# Mutating a minibinder against a DUF6876 domain-containing protein

Let us begin with a tryptophan. It sat on a helix of our target, a DUF6876 domain-containing protein, in a site that also took in nearby strands and a loop bearing proline and tyrosine. Every structure and binding outcome here was computed rather than measured.

The target: MQENIKQELEENLPNFHGTENYYRHSIGNFIYTDGVKYLAEKAQCYWLLDVVGSYQYLEEVKKVPFQLWELITEKDQTAVVTMKEDSDMPDIIKQKLPYTDFPLEKIRLYLVDNVLMLTSEY

The starting 88-residue minibinder: DKEKREEIKKFFKYMIYMLKKYLKRPKKKYEEEIKEVEKEGKEGKMSEEEAEKIIEEIKRKFERRMVNIEKIYFDNYFQFLRGMLKNQ

Co-folded model of the target and the binder:
């Protein structure tokens, strides 16, 4: 069951190159793409969008024009959510999660010009 | 002030709504998983000791999920409050 969802995500996520629709997320007042909507529904991870949104109320986060968000999971089902300005920059946000059943080892999202998107959609 | 209090109330109501939503579906699935393992134990498809170990693991996973969801949404509320109070 979990392995089927992981395989489906791995096969389909790279196919999102742009978006036809935009969707509004009330927490943090950002919009997101078809690819992010697909991810949130398939992986049951709207909570991740809520985490990203909750940080947008902090000036030190909101003012960052290109936000690289990652969810990294561990074998013991713990995880970390991070945000940085670029892949080789230090974490601005690092939030430890005591548990996740997120089906992938890692997912990366960009929040750019108030649009949350998959890396394939950038 | 009054506008900030209304936004705080709205966010808090949203948090409670999301907590209830994220707890309801996993609880139903959790109960179904336990019932299935109990059934297999009674049918002899596994020993009762094996069934008990599996059920205990299901219970531990559910507890971890509950703790995580609570932490996420309380942390979300804290970030929101910090932003609202500090930016004004």
């Amino acid at each position: 069951m979990q392995e089927n969802i992981k395989q489906e995500l791995e096969e389909n996520l790279p196919n999102f190159h742009g978006t036809e629709n935009y969707y509004r997320h009330s927490i943090g007042n950002f919009i997101y793409t078809d690819g992010v909507k697909y991810l949130a529904e398939k992986a049951q991870c709207y909570w991740l969008l809520d985490v990203v949104g909750s940080y947008q109320y902090l000036e030190e986060v909101k003012k960052v024009p290109f936000q690289l968000w990652e969810l990294i999971t561990e074998k013991d089902q713990t995880a970390v959510v991070t945000m940085k300005e670029d892949s080789d920059m230090p974490d601005i946000i690092k939030q430890k999660l005591p548990y996740t059943d997120f089906p992938l080892e890692k997912i990366r999202l960009y929040l750019v010009d108030n649009v949350l998107m998959l890396t394939s959609e950038y | 002030d009054k506008e900030k209090r209304e936004e705080i109330k709205k966010f808090f109501k949203y948090m409670i709504y999301m907590l209830k939503k994220y707890l309801k579906r996993p609880k139903k699935k959790y109960e179904e998983e336990i019932k299935e393992v109990e059934k297999e134990g009674k049918e002899g498809k596994m020993s009762e000791e094996e069934a008990e170990k599996i059920i205990e693991e299901i219970k531990r996973k559910f507890e971890r999920r509950m703790v995580n969801i609570e932490k996420i949404y309380f942390d979300n509320y804290f970030q929101f409050l910090r932003g609202m109070l500090k930016n004004q």

That tryptophan, target Trp47, met Tyr22 from the binder's first helix and Ile72 and Tyr73 from its second. Binder Arg64, Arg65 and Asn68 faced the loop around target Tyr99. Each variant was made from, and compared with, the best design so far, the parent.

## Arg65 to Phe, Gln79 to Asn

Predicted affinity increased with these second-helix mutations, and both were kept. Phe65 gave up a salt bridge to target Asp101 but lay against it and Tyr99. The shorter Asn79 moved its hydrogen bond from target Tyr55 to Ser54. Neither mutation can claim the gain alone.

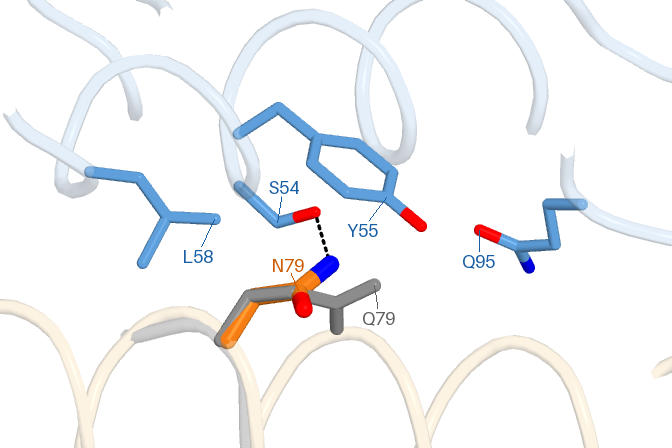
Gln79 to Asn near target Ser54 and Tyr55, with the old side chain gray, the new orange and target residues blue. Throughout, dashed lines are the polar contacts of just the one model drawn; the text follows the consensus of the predictions, so the two can differ.

## Arg25 to Lys, Phe65 to Arg, Phe80 to Ile

This variant was a better predicted binder and became the parent. Arg65 recovered its salt bridge with target Asp101, and Ile80 touched target Ser54 as well as Tyr57. Together these perhaps outweighed first-helix Lys25 letting go of target Gln44.

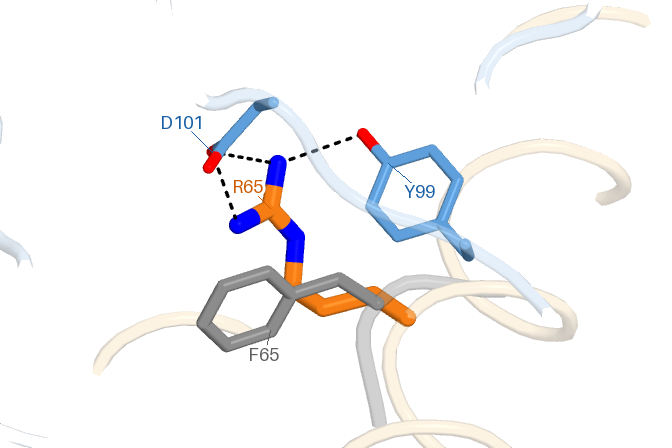
Phe65 to Arg beside target Tyr99 and Asp101.

## Arg64 to Phe, Asn68 to Met

The pair was predicted to diminish binding. Both still touched target Tyr99, but hydrogen bonds to the target backbone at Asp76, Pro98 and Tyr99 disappeared. Nonpolar side chains cannot supply those bonds, which probably mattered.

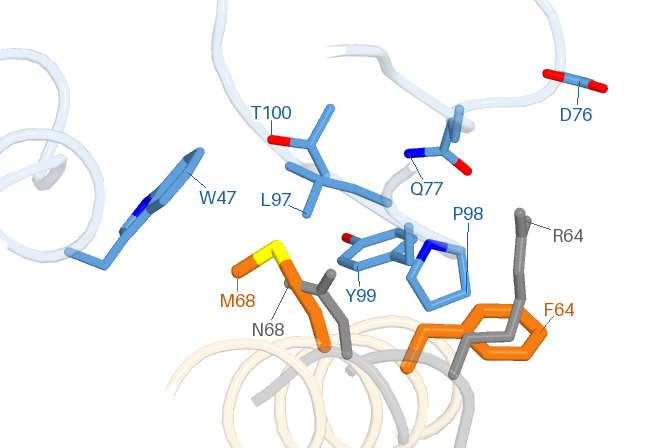
Asn68 to Met and Arg64 to Phe near target Asp76, Pro98 and Tyr99.

## Lys61 to Arg, Phe74 to Gly, Asp75 to Gln

Here predicted affinity decreased. Arg61 only grazed target Tyr99, where lysine had rested, while Gln75 drew closer to target Gln95. Position 74 made no lasting target contact either way, but glycine may have destabilized the second helix.

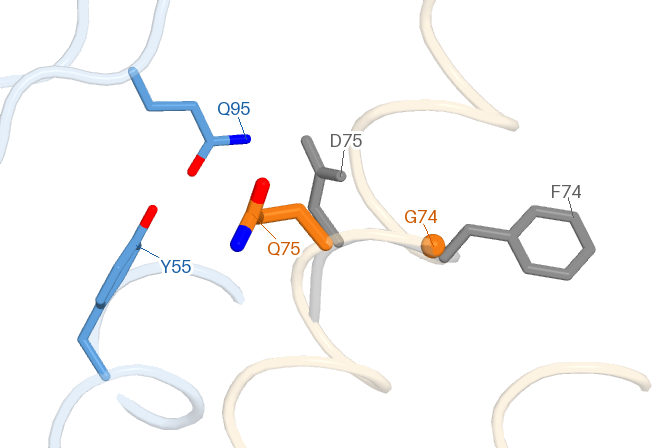
Asp75 to Gln and Phe74 to Gly, with target Tyr55 and Gln95.

## Val67 to Ile, Lys71 to Val, Asp75 to Gln

Predicted affinity held about level, so the parent stayed. Ile67, like valine, merely brushed target Pro98. Val71 kept its contact with that proline but lost lysine's hydrogen bond to the target's Lys96 backbone. Gln75 settling against target Gln95 may have compensated.

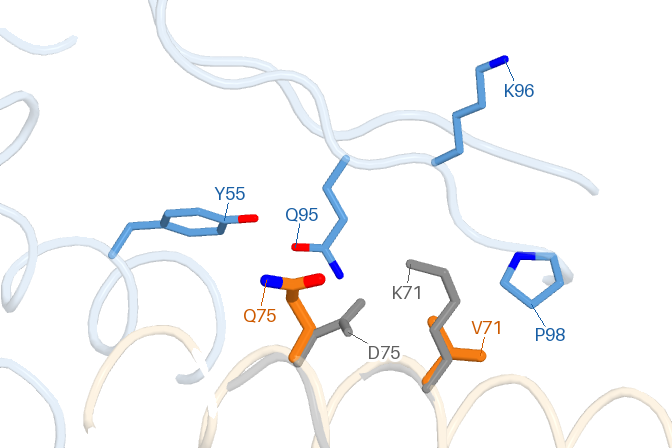
Lys71 to Val and Asp75 to Gln near target Gln95, Lys96 and Pro98.

## Glu7 to Asn, Ile72 to Tyr, Asn79 to Thr

This was a far poorer predicted binder. It could not be placed reliably on the target, so contacts cannot explain the result. Possibly tyrosine was too bulky for isoleucine's place against target Trp47 and Leu97.

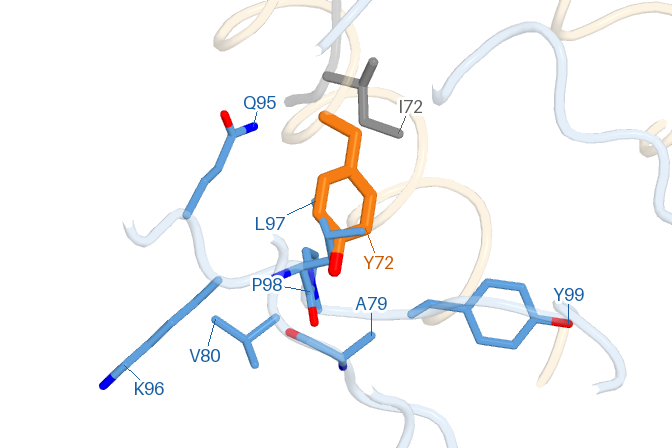
Ile72 to Tyr, overlaid on the parent's pose, near target Leu97 and Pro98.

## Lys61 to Ile, Arg64 to Gln

Predicted affinity decreased sharply. Both positions lost hold of target Tyr99, and arginine's bonds to the target backbone at Asp76 and Pro98 vanished. Glutamine can donate hydrogen bonds too, but presumably lacked the reach or charge.

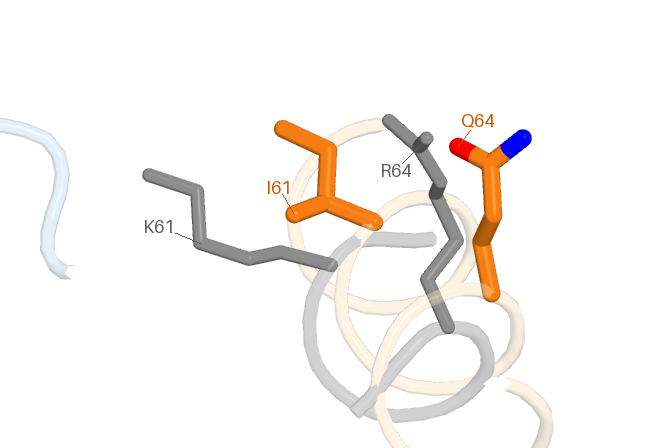
Arg64 to Gln and Lys61 to Ile, with the parent overlaid on the new pose.

## Ile72 to Thr

This single mutation was predicted to diminish binding greatly. Threonine left target Trp47 and Leu97 for Pro98, the binder shifted, and its Arg64 lost both bonds to the target backbone. We can infer that isoleucine's larger, wholly nonpolar side chain helped seat the entire interface.

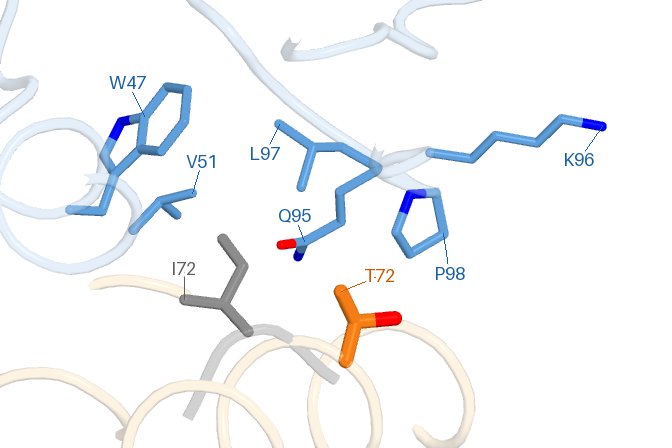
Ile72 to Thr among target Trp47, Leu97 and Pro98.

## Asn68 to Val, Asp75 to Leu

A poorer predicted binder resulted. Val68 stayed against target Pro98 and Tyr99 but could not bond to the latter's backbone, and binder Tyr14 and Arg64 also lost hydrogen bonds. New contacts, including Leu75 against target Gln95, apparently fell short of compensating.

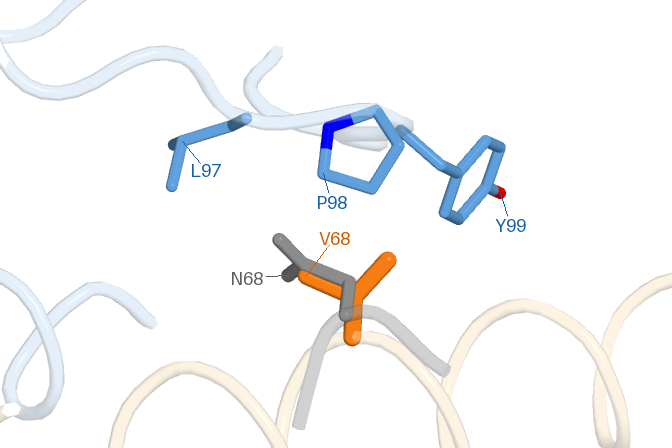
Asn68 to Val beside target Pro98 and Tyr99.

## Glu48 to Lys, Arg64 to Met, Ile72 to Thr

Together these decreased predicted affinity steeply. Position 48 stayed clear of the target, Met64 disengaged, and Thr72 again traded target Trp47 and Leu97 for Pro98 as the binder moved. Threonine alone had already sufficed for a large loss.

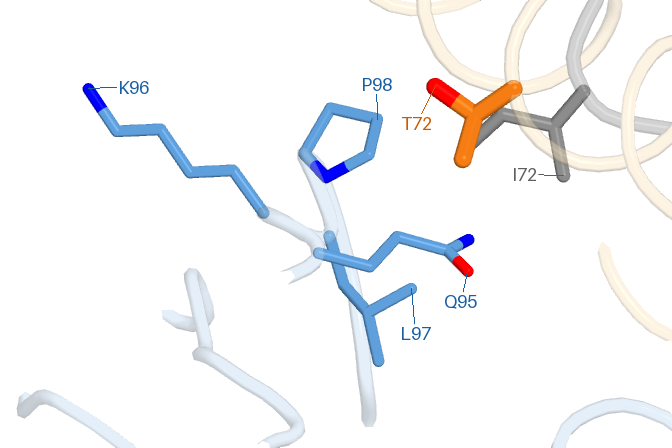
Ile72 to Thr near target Leu97 and Pro98, with the parent overlaid on the new pose.

## Leu19 to Ile

This mutation was predicted to boost binding and was carried forward. Neither side chain made sustained contact with the target, so the contacts offer no explanation. Altered packing of the binder's first helix is one guess.

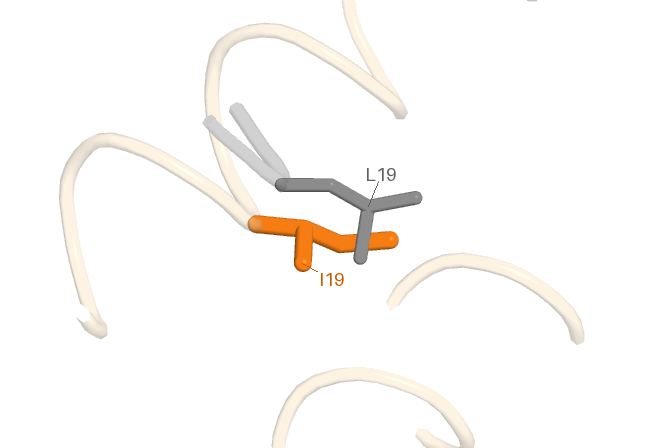
Leu19 to Ile, with no target residue near enough to draw.

## Asn79 to Met

Against the new parent, predicted affinity decreased. Methionine kept touching target Ser54 and Tyr55 and even reached Leu58, but surrendered the hydrogen bond to Ser54. That bond seemed worth more than the added nonpolar contact.

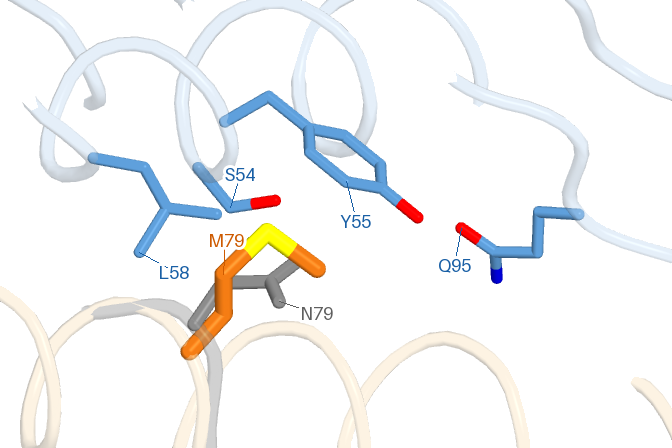
Asn79 to Met near target Ser54, Tyr55 and Leu58.

## Asn76 to Val

Predicted binding was essentially unchanged, and the parent kept asparagine. Valine lost the hydrogen bond to target Ser54 but nestled against Asp50, Val51 and Ser54. That fit, with a new bond from binder Asp75 to target Gln95, may have balanced the loss.

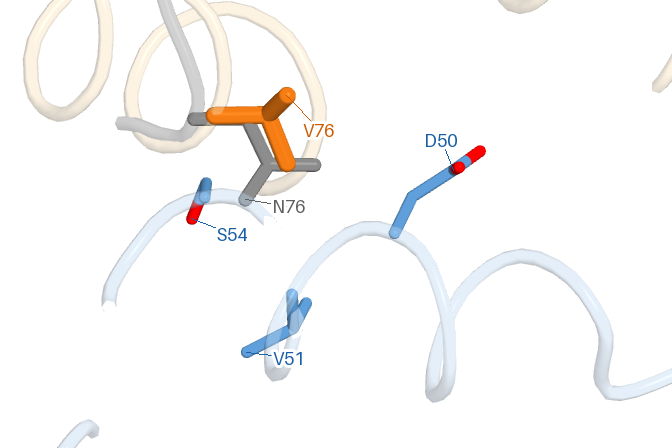
Asn76 to Val beside target Asp50, Val51 and Ser54.

## Lys71 to Gln, Asn76 to Ser, Asn79 to Asp

The trio gave a much poorer predicted binder. Gln71 preserved lysine's contacts. Ser76 still bonded to target Ser54 but no longer pressed against it or Val51, while Asp79 lost its own bond to that serine. Thinner packing and a negative charge in place of a hydrogen-bond donor may both have hurt.

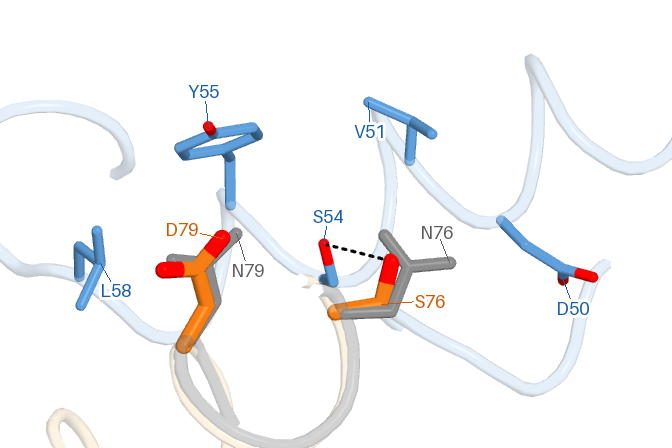
Asn79 to Asp and Asn76 to Ser near target Val51, Ser54 and Tyr55.

## Arg64 to Met, Ile80 to Phe, Asn87 to Lys

These mutations were predicted to diminish binding. Met64 lay against target Pro98 and Tyr99 without arginine's hydrogen bonds, and Phe80 lost touch with target Ser54. In the binder's tail, Lys87 dropped the bond to the target's Tyr57 backbone. Any of these could have contributed.

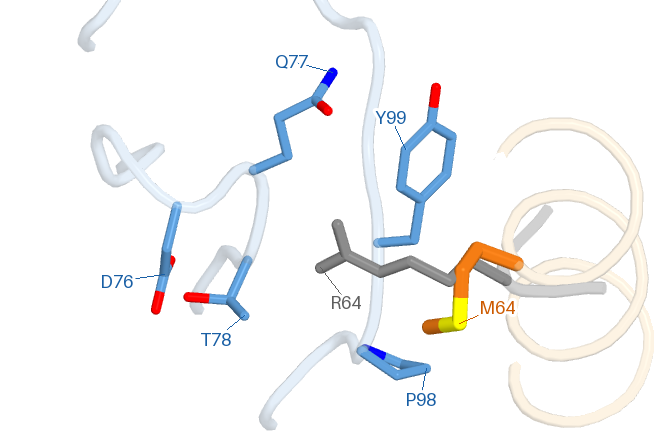
Arg64 to Met near target Asp76, Pro98 and Tyr99.

## Arg65 to Lys, Asn68 to Leu, Asp75 to Glu

Predicted affinity decreased for this variant. Lys65 retained the salt bridge to target Asp101, and Glu75 leaned on target Gln95. However, positions 65 and 68 both stopped hydrogen bonding to target Tyr99, plausibly loosening the hold on that loop.

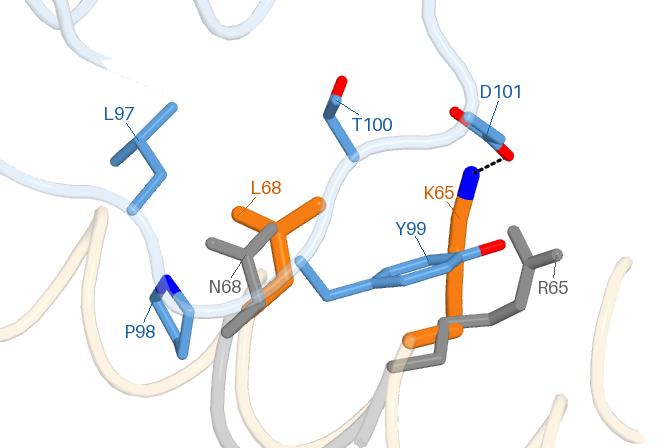
Asn68 to Leu and Arg65 to Lys beside target Tyr99 and Asp101.

## Tyr22 to Gln, Arg65 to Gln, Tyr73 to Phe

A large decrease in predicted affinity followed. Gln22 still touched target Trp47 but no longer bonded to its backbone, Gln65 lost the salt bridge to target Asp101, and Phe73 lacked the hydroxyl that had engaged target Asp50. The binder shifted, perhaps because these polar anchors went together.

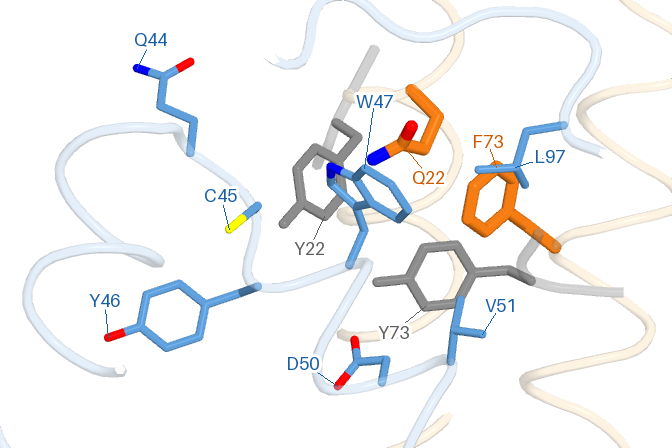
Tyr73 to Phe and Tyr22 to Gln around target Trp47 and Asp50.

## Arg64 to Met, Ile72 to Thr

This pair was predicted to diminish binding severely. Met64 came away from the target, and Thr72 left target Trp47, only skimming Gln95 and Leu97. The binder apparently lost a polar and a hydrophobic anchor at once.

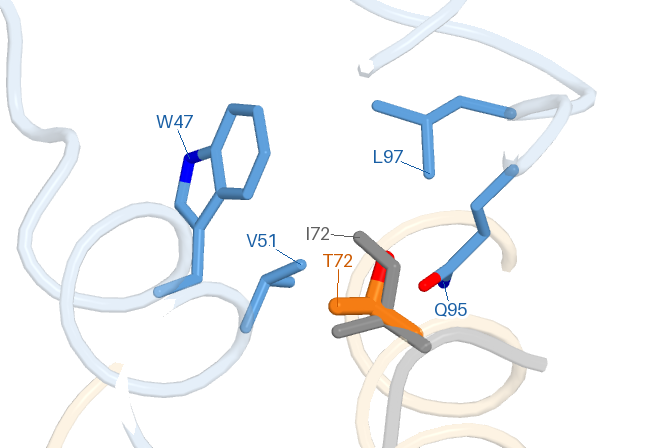
Ile72 to Thr with target Trp47, Gln95 and Leu97.

## Leu19 to Ile, Arg25 to Lys, Gln79 to Asn and Phe80 to Ile together

The best design carried these four mutations, with arginine restored at position 65. It was a far better predicted binder than the start, and its interface was modelled with confidence.

Its sequence: DKEKREEIKKFFKYMIYMIKKYLKKPKKKYEEEIKEVEKEGKEGKMSEEEAEKIIEEIKRKFERRMVNIEKIYFDNYFNILRGMLKNQ

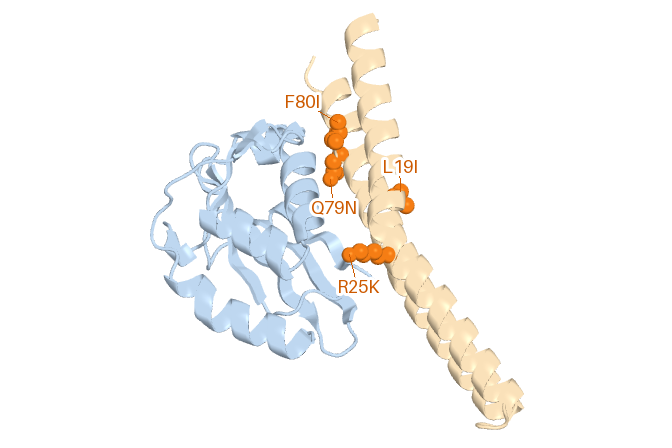
The final complex, target pale blue and binder pale orange, with side chains that differ from the start as orange spheres.

So what did this target want? The predictions favored hydrophobic isoleucine at binder position 72, against target Trp47 and Leu97, and a small amide at 79, bonding to target Ser54. Position 76 accepted asparagine or valine, both touching target Val51.

On the weaker evidence of combined mutations, they favored Arg64 and Asn68 bonding to the target backbone, Arg65 pairing with target Asp101, Tyr22 and Tyr73 around target Trp47 and Asp50, and Ile80 beside target Tyr57. They argued against threonine, and possibly bulky aromatics, at 72, and against trading the hydrogen bonds at 64, 68 or 79 for nonpolar contact.